Engineer: This site on a Knr4/Smi1-like domain-containing protein from an unclassified Neisseria mixes aromatic and greasy side chains with acidic and polar loops. How does an 89-residue helical minibinder cover the former while satisfying the latter?

The target sequence: MHYTDRIAKLYALSEDEGCRNEAALAAAEKQAGGALPAALKQYLRRLGGSAAANQSFNRLLAATGYTRDSGDGFLIFCEEYQQAAVWGIRHEDSAAEDPPVYVCYNTAESGGWLLENEKLSAFLWKNALFNGTMEGLRFVANYVGEEPLPPAALQRIAERRQRLDELCDRGADYYTRGDTDAVVVCKNAAGEATGLFVGSQDQECFNELLDIFDSDDDWSYTSYDEENEE

The starting binder: MDELLEKIDEWDESEEFRELYIKKMAEYANGELTASEVLEEFESIIEEKFDITFETEEDEKKFIRYMNKKKKKYVGSISIQIIKRLIKE

Predicted starting complex, target first:
């Protein structure tokens, strides 16, 4: 199964939902001022119309037609929602099928570009998972604290879910249970899991995610917190 | 209260907020602030800028829920900056 179909399953998209036709892809290339990598066009063809996957936190600019030139050799195709980080593809790599992705942090004085992913397809996949856990999926929860996750919580994540090794790096691990949920575990410099972001389109699957902790009160935020209007 | 929360949401789209946001994320990324300190500072700035006060317990609960939801995005950004800190170190 192609990873774009896995994302579509995660977001509960029907076969035609989120797709873009070749005219829309050609318009995106015209706006960008040249050819886009095949991996990006393949993603946009299946998922480019999904605002939930592409705009819910990190904004996939290629999906909205507002890519921009960095001025120092990169096509900026994605940005964090307040532009504290932007992601780009080197102009010289645009002809490659699945080129590397670089990140530039607007929080850094130097403004240098750092390797984010060796393959654009891996970046697009992990971005859709992370956007999903932030706001793109119907039901979401997170934990962010100074203390590492309990070992029992880490065990519950791993024993029920596949670790997506091709997406994992020093800063985060990615998990799914048959593309019905997304779990992102953020790590500190010591490799300790200090952040947890989870989500699902399905409420029953989400209730199972909440069992990662012994108590719902252990979460910093859940979608159910918004349901307590009186 | 709803009208006040809408004003805060509009401010989130402003250049003023973006500049402040990037500054706080830089302070986190440089090790000057902890994640908890960044979240506390955003809350304080909002409370001061919009003169947040509560006439009822219901308004206070509503604001707390709103801020918890808003903090969700801040923690997402902090998580992105953690990766940057790891690369620099």

Analyst: Mainly through its second and fourth helices. All structures and outcomes here are computed rather than measured, with each mutation's effect inferred from the modelled complex. Each mutant builds on the baseline, the best design so far.

Engineer: Binder Arg18, in helix 2, grazes target Gln82 and Gln83. Should R18Y bind worse than the baseline?

Analyst: Yes, it is predicted to bind worse. The ring only brushes those glutamines and target Asn106, while binder Asp12 loses its backbone hydrogen bond to target Gln82. This polar edge may suit a flexible side chain better.

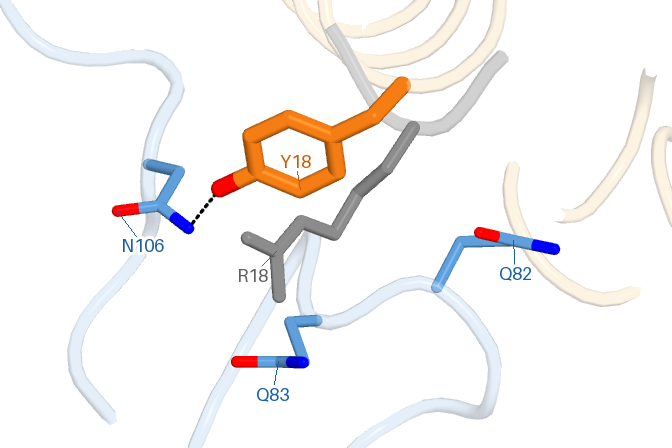
R18Y beside target Gln82, Gln83 and Asn106, with the old side chain gray, the new one orange and target residues blue. These views use one predicted model apiece and draw its polar contacts as dashes; the description keeps to bonds found in a majority of the models.

Engineer: Binder Tyr21 hydrogen-bonds to target Glu80. In helix 4, Ile80 sits against target Trp87 and Phe130, Ile83 meets target Gly171, and Lys88 has no lasting partner. Would Y21F+I80N+I83G+K88V bind less well?

Analyst: Yes, less well in the prediction. Binder Phe21 keeps only target Gln82. Binder Asn80 hydrogen-bonds to target Asn58 but leaves Trp87, and binder Gly83 makes a backbone bond to target Arg170. The new polar bonds may not repay the lost packing.

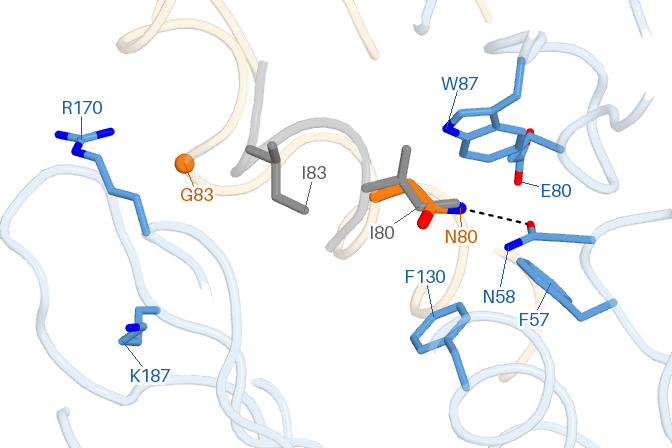
I80N and I83G with target Asn58, Trp87, Phe130 and Arg170.

Engineer: Binder Ala29 skims target Thr107, Lys69 rests on target Glu226, and Ser77 hydrogen-bonds to target Glu80. Does A29G+K69R+S77D weaken the hold?

Analyst: Yes, the predicted hold is much weaker. Binder Arg69 forms a salt bridge with target Glu226, but Asp77 puts a negative charge beside target Glu80, and binder Tyr21 loses its bond there too. Repulsion is a plausible cause.

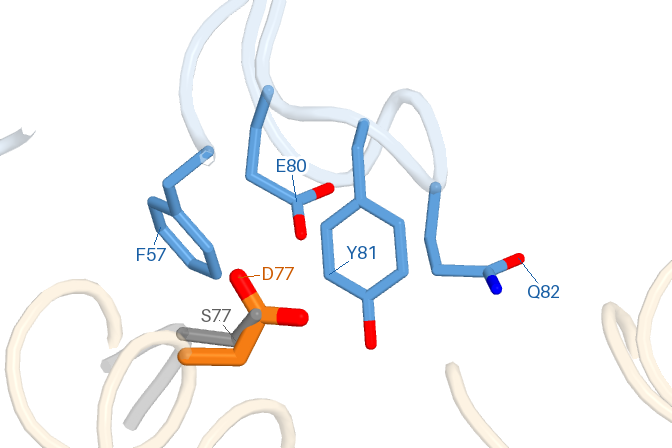
S77D near target Phe57, Glu80, Tyr81 and Gln82.

Engineer: R18M+S77A+K84E replaces binder Arg18 and Ser77, along with Lys84, which lies on target Tyr105 and Ala108 and hydrogen-bonds to Thr107. Should it bind worse?

Analyst: Yes, far worse is the prediction. Binder Met18 settles against target Gln83, but Ala77 cannot bond to target Glu80, and binder Glu84 retains only target Tyr105. Either loss could matter.

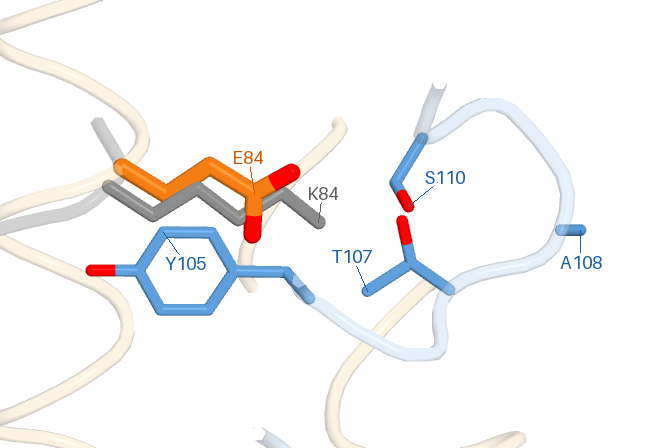
K84E with target Tyr105, Thr107 and Ala108.

Engineer: Would S77P alone, replacing the binder hydroxyl that meets target Glu80, bind less well?

Analyst: Yes, predicted binding falls sharply, and no reliable arrangement of the complex emerges. Proline removes the hydroxyl and probably distorts helix 4 too, so this does not isolate the hydrogen bond's worth.

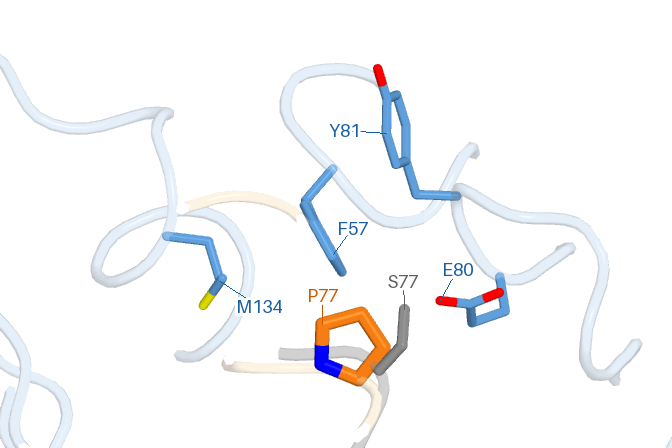
S77P with target Phe57, Glu80, Tyr81 and Met134.

Engineer: Binder Tyr21 covers target Glu80, Tyr81, Gln82 and Ala84. Binder Arg65, Ser79 and Ile83 touch target Glu229, Phe197 and Gly171, respectively. Does Y21E+R65I+S79L+I83A loosen the hold?

Analyst: Yes, the modelled hold is far looser. The binder shifts, its Glu21 keeps only target Gln82, and its Ala83 loses contact. Binder Ile65 adds target Glu226 and Leu79 meets target Cys186, but helix 2 loses packing on target Ala84 and Thr107. Another acid near target Glu80 may contribute.

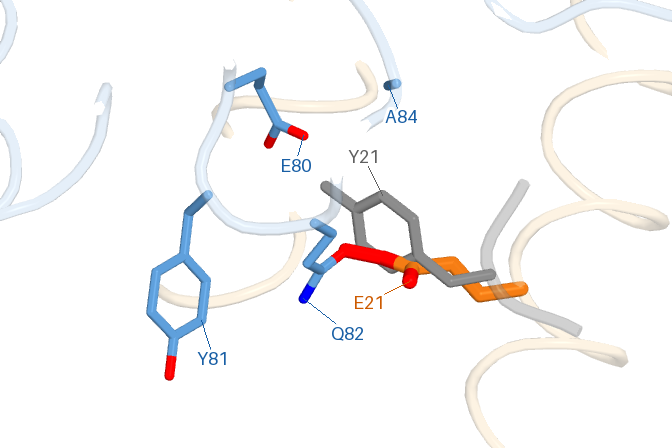
Y21E with target Glu80, Tyr81, Gln82 and Ala84.

Engineer: The binder's terminal Glu89 just brushes target Ala189. Should E89Q bind worse?

Analyst: No, it is predicted to bind better and becomes the baseline. Binder Gln89 has no stable partner, though binder Gln81 gains a hydrogen bond to the backbone of target Ala84. Shedding negative charge may help against an acidic target, but the contacts do not clearly explain the gain.

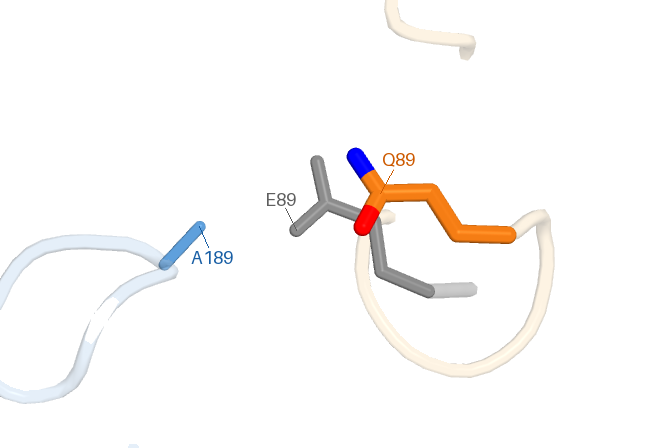
E89Q near target Ala189.

Engineer: Binder Asp12 and Phe17 both contact target Gln82, Arg65 now lies on target Asp225, and Ser77 bonds to target Glu80. Would D12R+F17H+R65F+S77A bind less well?

Analyst: Yes, much less well, as computed. Binder Phe65 spreads over target Tyr221, Asp225 and Glu226, but binder Arg12 and His17 hardly reach target Gln82, and the bond from binder position 77 is gone. Weakened contacts along that target loop probably outweigh the added packing.

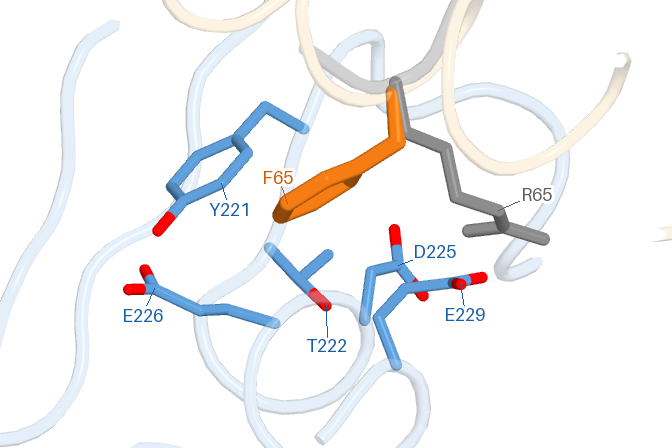
R65F with target Tyr221, Asp225 and Glu226.

Engineer: R18V+S77G+Q81F replaces binder Arg18, now against target Gln82, plus Ser77 and Gln81, which rests on target Tyr105 and bonds to Ala84. Does it reduce the hold?

Analyst: Yes, the predicted hold is reduced. Binder Phe81 lies against target Ala84, Tyr105 and Thr107, while binder Val18 and Gly77 make only glancing contacts. Losing the hydrogen bonds from binder positions 77 and 81 may be the cost.

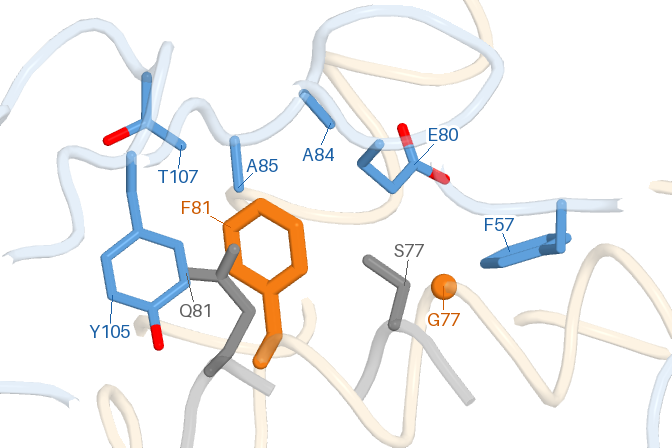
Q81F and S77G with target Glu80, Ala84, Tyr105 and Thr107.

Engineer: Binder Tyr28 has no regular partner. Binder Lys72 touches target Met134, Asn142 and Phe197, Ser79 now meets target Cys186, and Ile80 sits on target Trp87. Should Y28E+K72L+S79D+I80F bind worse?

Analyst: Yes, it is expected to bind far worse, with no dependable placement to read contacts from. Burying binder Asp79 in a largely nonpolar patch could be costly, but the mutations cannot be separated.

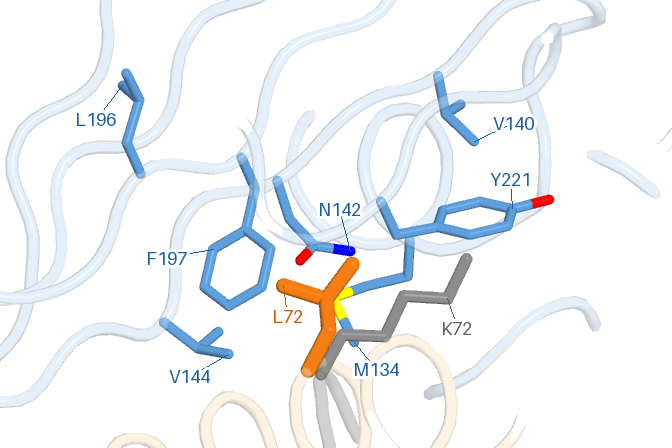
K72L, with the mutant laid onto the earlier design's pose, near target Met134, Asn142 and Phe197.

Engineer: Binder Ile22 touches target Ala84 and Ser79 touches target Cys186. Binder Gln81 and Lys84 share target Tyr105, bonding to target Ala84 and Thr107, respectively. Would I22L+S79L+Q81A+K84F bind less well?

Analyst: Yes, far less well in the model, and the binder shifts. Its Leu22 keeps target Ala84, Leu79 adds target Phe130 and Phe197, and Phe84 covers target Tyr105, Thr107 and Ser110. Binder Ala81 loses contact, however, and the extra grease apparently cannot offset the missing hydrogen bonds.

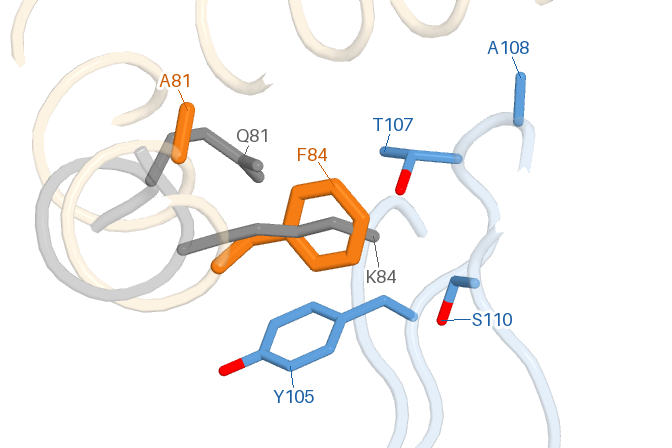
K84F and Q81A, with the old binder laid onto the new pose, near target Tyr105, Thr107 and Ser110.

Engineer: Binder Lys72 bonds to the backbone of target Met134, and Ile82 touches target Gly171, Asn188 and Ala189. Binder Ser79 still meets target Cys186, and Lys84 target Tyr105 and Thr107. Does K72M+S79Q+I82L+K84L weaken the hold?

Analyst: No, the predicted hold becomes firmer, and all four mutations enter the baseline. Binder Met72 lies on target Met134, Glu135 and Tyr221, and Leu84 on target Tyr105 and Ala108, while binder Leu82 makes little contact. Binder Gln79 reaches the backbone of target Gly171 with a hydrogen bond. That bond and nonpolar side chains on nonpolar surfaces plausibly share the credit.

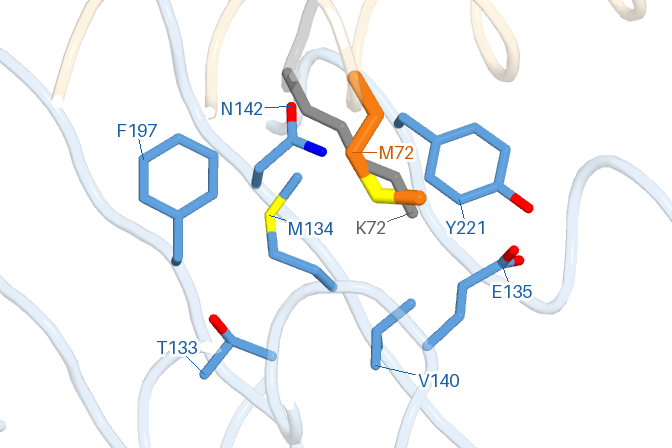
K72M with target Met134, Glu135, Phe197 and Tyr221.

Engineer: Binder Tyr21 still bonds to target Glu80, Val75 sits on target Val144 and Phe197, and Leu82 skims target Gly171 and Lys187. Should Y21H+V75A+L82T bind worse?

Analyst: No, better binding is predicted, so this mutant is carried forward. Binder His21 keeps only target Gln82, while binder Ala75 and Thr82 retain their predecessors' partners. Binder Leu39, Asn68 and Met72 gain target Val144, Tyr221 and Val140, respectively. Smaller side chains may let the helices settle closer.

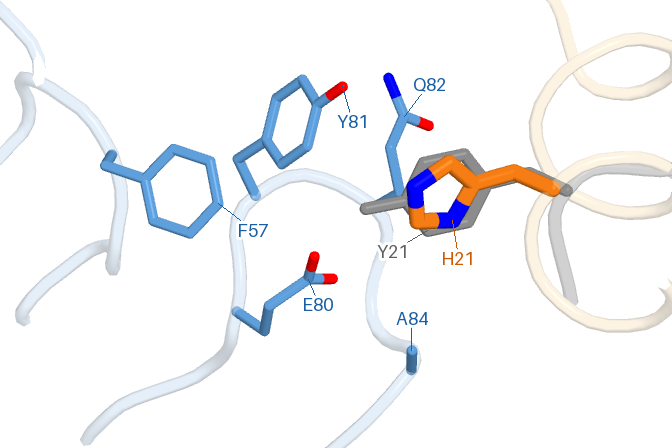
Y21H with target Glu80, Tyr81, Gln82 and Ala84.

Engineer: Binder Lys73 forms a salt bridge with target Glu135 and bonds to the Met134 backbone. Binder Arg18 lies on target Gln82 and Gln83, Leu84 on target Tyr105 and Ala108, and Leu86 on target Arg170 and Ala189. Would R18W+K73S+L84I+L86S bind less well?

Analyst: Yes, a large loss is predicted. Binder Ser73 trades those interactions for a backbone bond to target Gln82, and binder Trp18 moves to target Gln83 and Asn106. Binder Ile84 and Ser86 lose target Ala108 and Ala189. The missing charge pair is a likely contributor.

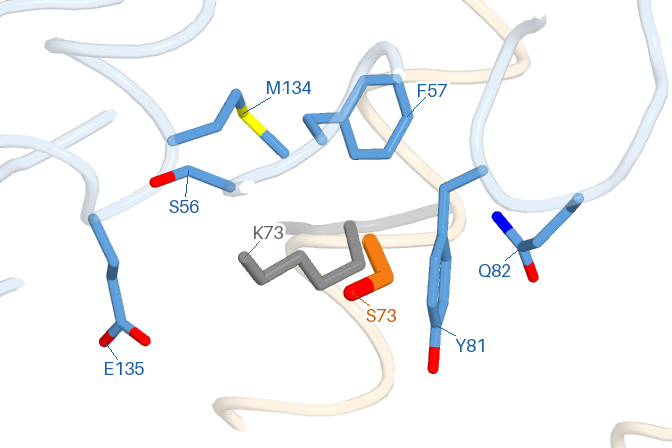
K73S with target Phe57, Gln82, Met134 and Glu135.

Engineer: Does R18K alone, where the binder's arginine lies against target Gln82 and Gln83, reduce the hold?

Analyst: No, the computed hold is about the same, and the baseline keeps arginine. Binder Lys18 hydrogen-bonds to target Gln83, suggesting either long, basic side chain suits this edge.

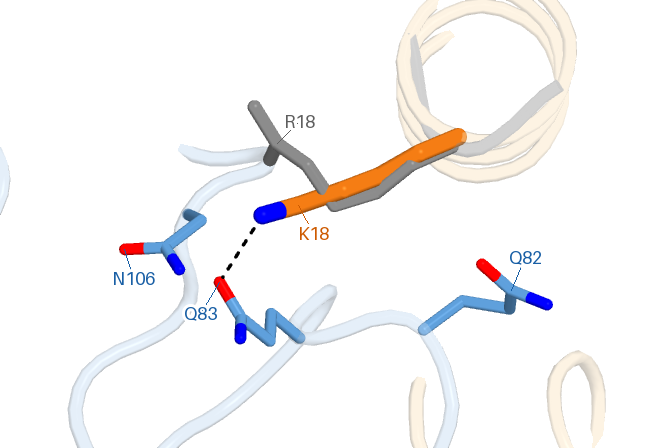
R18K with target Gln82, Gln83 and Asn106.

Engineer: Binder Ser36, in helix 3, hydrogen-bonds to target Glu146, and Gln79 to target Gly171. R18Y+S36Q+Q79L+L86P replaces both, along with binder Arg18 by the target glutamines and Leu86 on target Arg170 and Ala189. Should it bind worse?

Analyst: Yes, the prediction is worse. Binder Leu79 preserves packing on target Phe130, Cys186 and Phe197, but neither it nor binder Gln36 keeps the hydrogen bonds. Binder Tyr18 and Pro86 make only faint contact, so several losses probably add up.

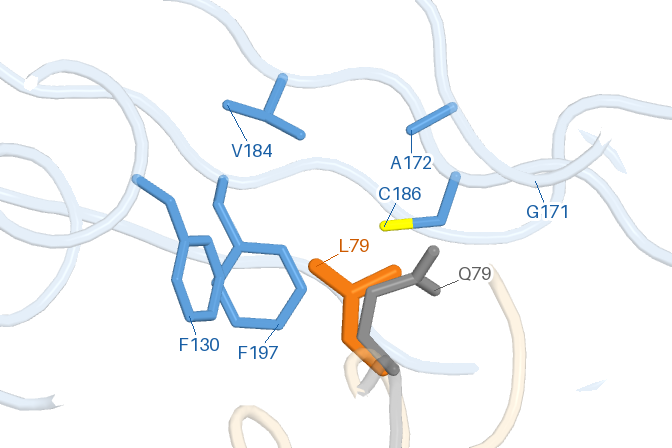
Q79L with target Phe130, Gly171, Cys186 and Phe197.

Engineer: Binder Gln81 rests on target Tyr105 and hydrogen-bonds to Ala84 and Thr107. Would Q81Y bind less well?

Analyst: No, it is expected to bind about as well, and the baseline stays. Binder Tyr81 loses target Thr107 but keeps Tyr105 and the bond to the Ala84 backbone, which may be enough.

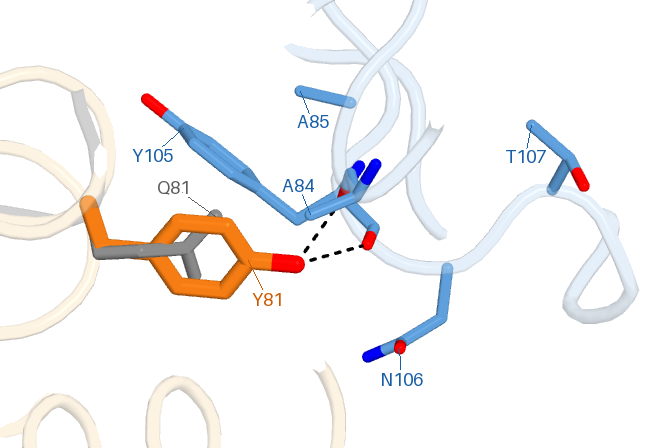
Q81Y with target Ala84, Tyr105 and Thr107.

Engineer: Binder Ser36 bonds to target Glu146, Lys69 forms salt bridges with target Glu135 and Glu226, and Ile80 sits on target Trp87 and Phe130. Does S36Y+K69Y+I80Y loosen the hold?

Analyst: Yes, the modelled hold is looser. Binder Tyr36 loses the hydrogen bonds, and Tyr69 swaps the salt bridges for a hydrogen bond to target Glu135. Binder Tyr80 adds a bond to target Asn58, but binder Asp12, Phe17 and Arg18 lose their contacts with target Gln82. Lost charge pairing and added bulk may both contribute.

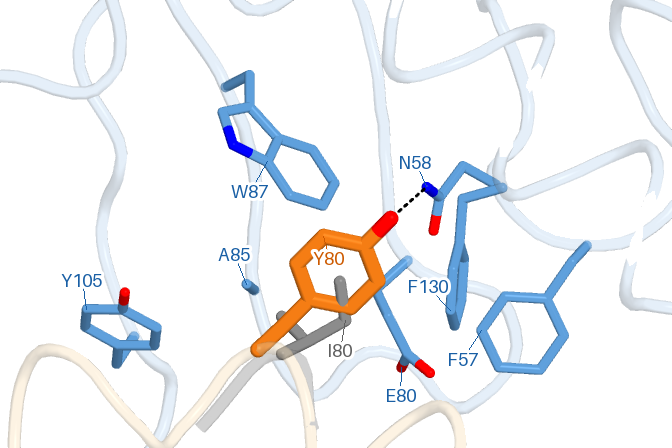
I80Y with target Asn58, Glu80, Trp87 and Phe130.

Engineer: Which design comes out best?

Analyst: The one carrying Y21H+K72M+V75A+S79Q+I82T+K84L+E89Q, predicted to bind far better than the start, with a confidently modelled interface.

Its sequence: MDELLEKIDEWDESEEFRELHIKKMAEYANGELTASEVLEEFESIIEEKFDITFETEEDEKKFIRYMNKKKMKYAGSIQIQTILRLIKQ

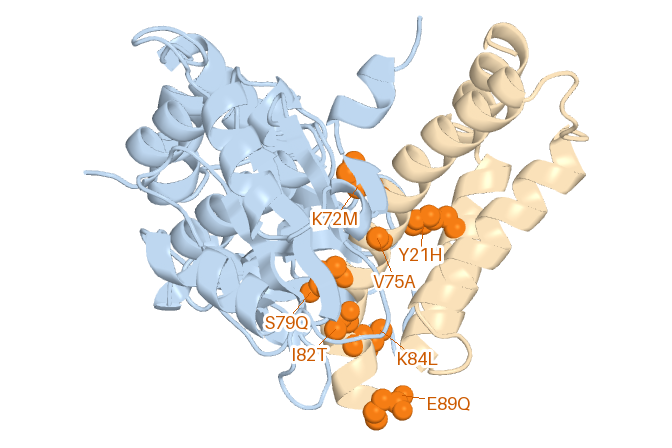
The whole final complex, with the target pale blue, the binder pale orange and side chains that differ from the start as orange spheres.

Engineer: What does this target want from a binder?

Analyst: The predictions favor a helix 4 that mixes nonpolar packing with well-placed polar groups, though most evidence comes from combined mutations. Binder Met72, Ala75, Ile80 and Leu84 cover target Met134, Phe197, Trp87 and Tyr105, respectively. Binder Lys69 and Lys73 pair with target Glu135, and Lys69 also with Glu226.

The favored hydrogen bonds run from binder Ser77 to target Glu80, Gln79 to target Gly171, Ser36 to target Glu146, and glutamine or tyrosine at binder position 81 to target Ala84. In helix 2, arginine or lysine serves at 18, and histidine suffices at 21. A neutral side chain is preferred at binder position 89.

The predictions disfavor proline at binder position 77, and every other replacement of that serine appears only in weaker mutants. They also caution against acids near target Glu80, large rings at binder positions 18 and 80, and trading salt bridges for bulk.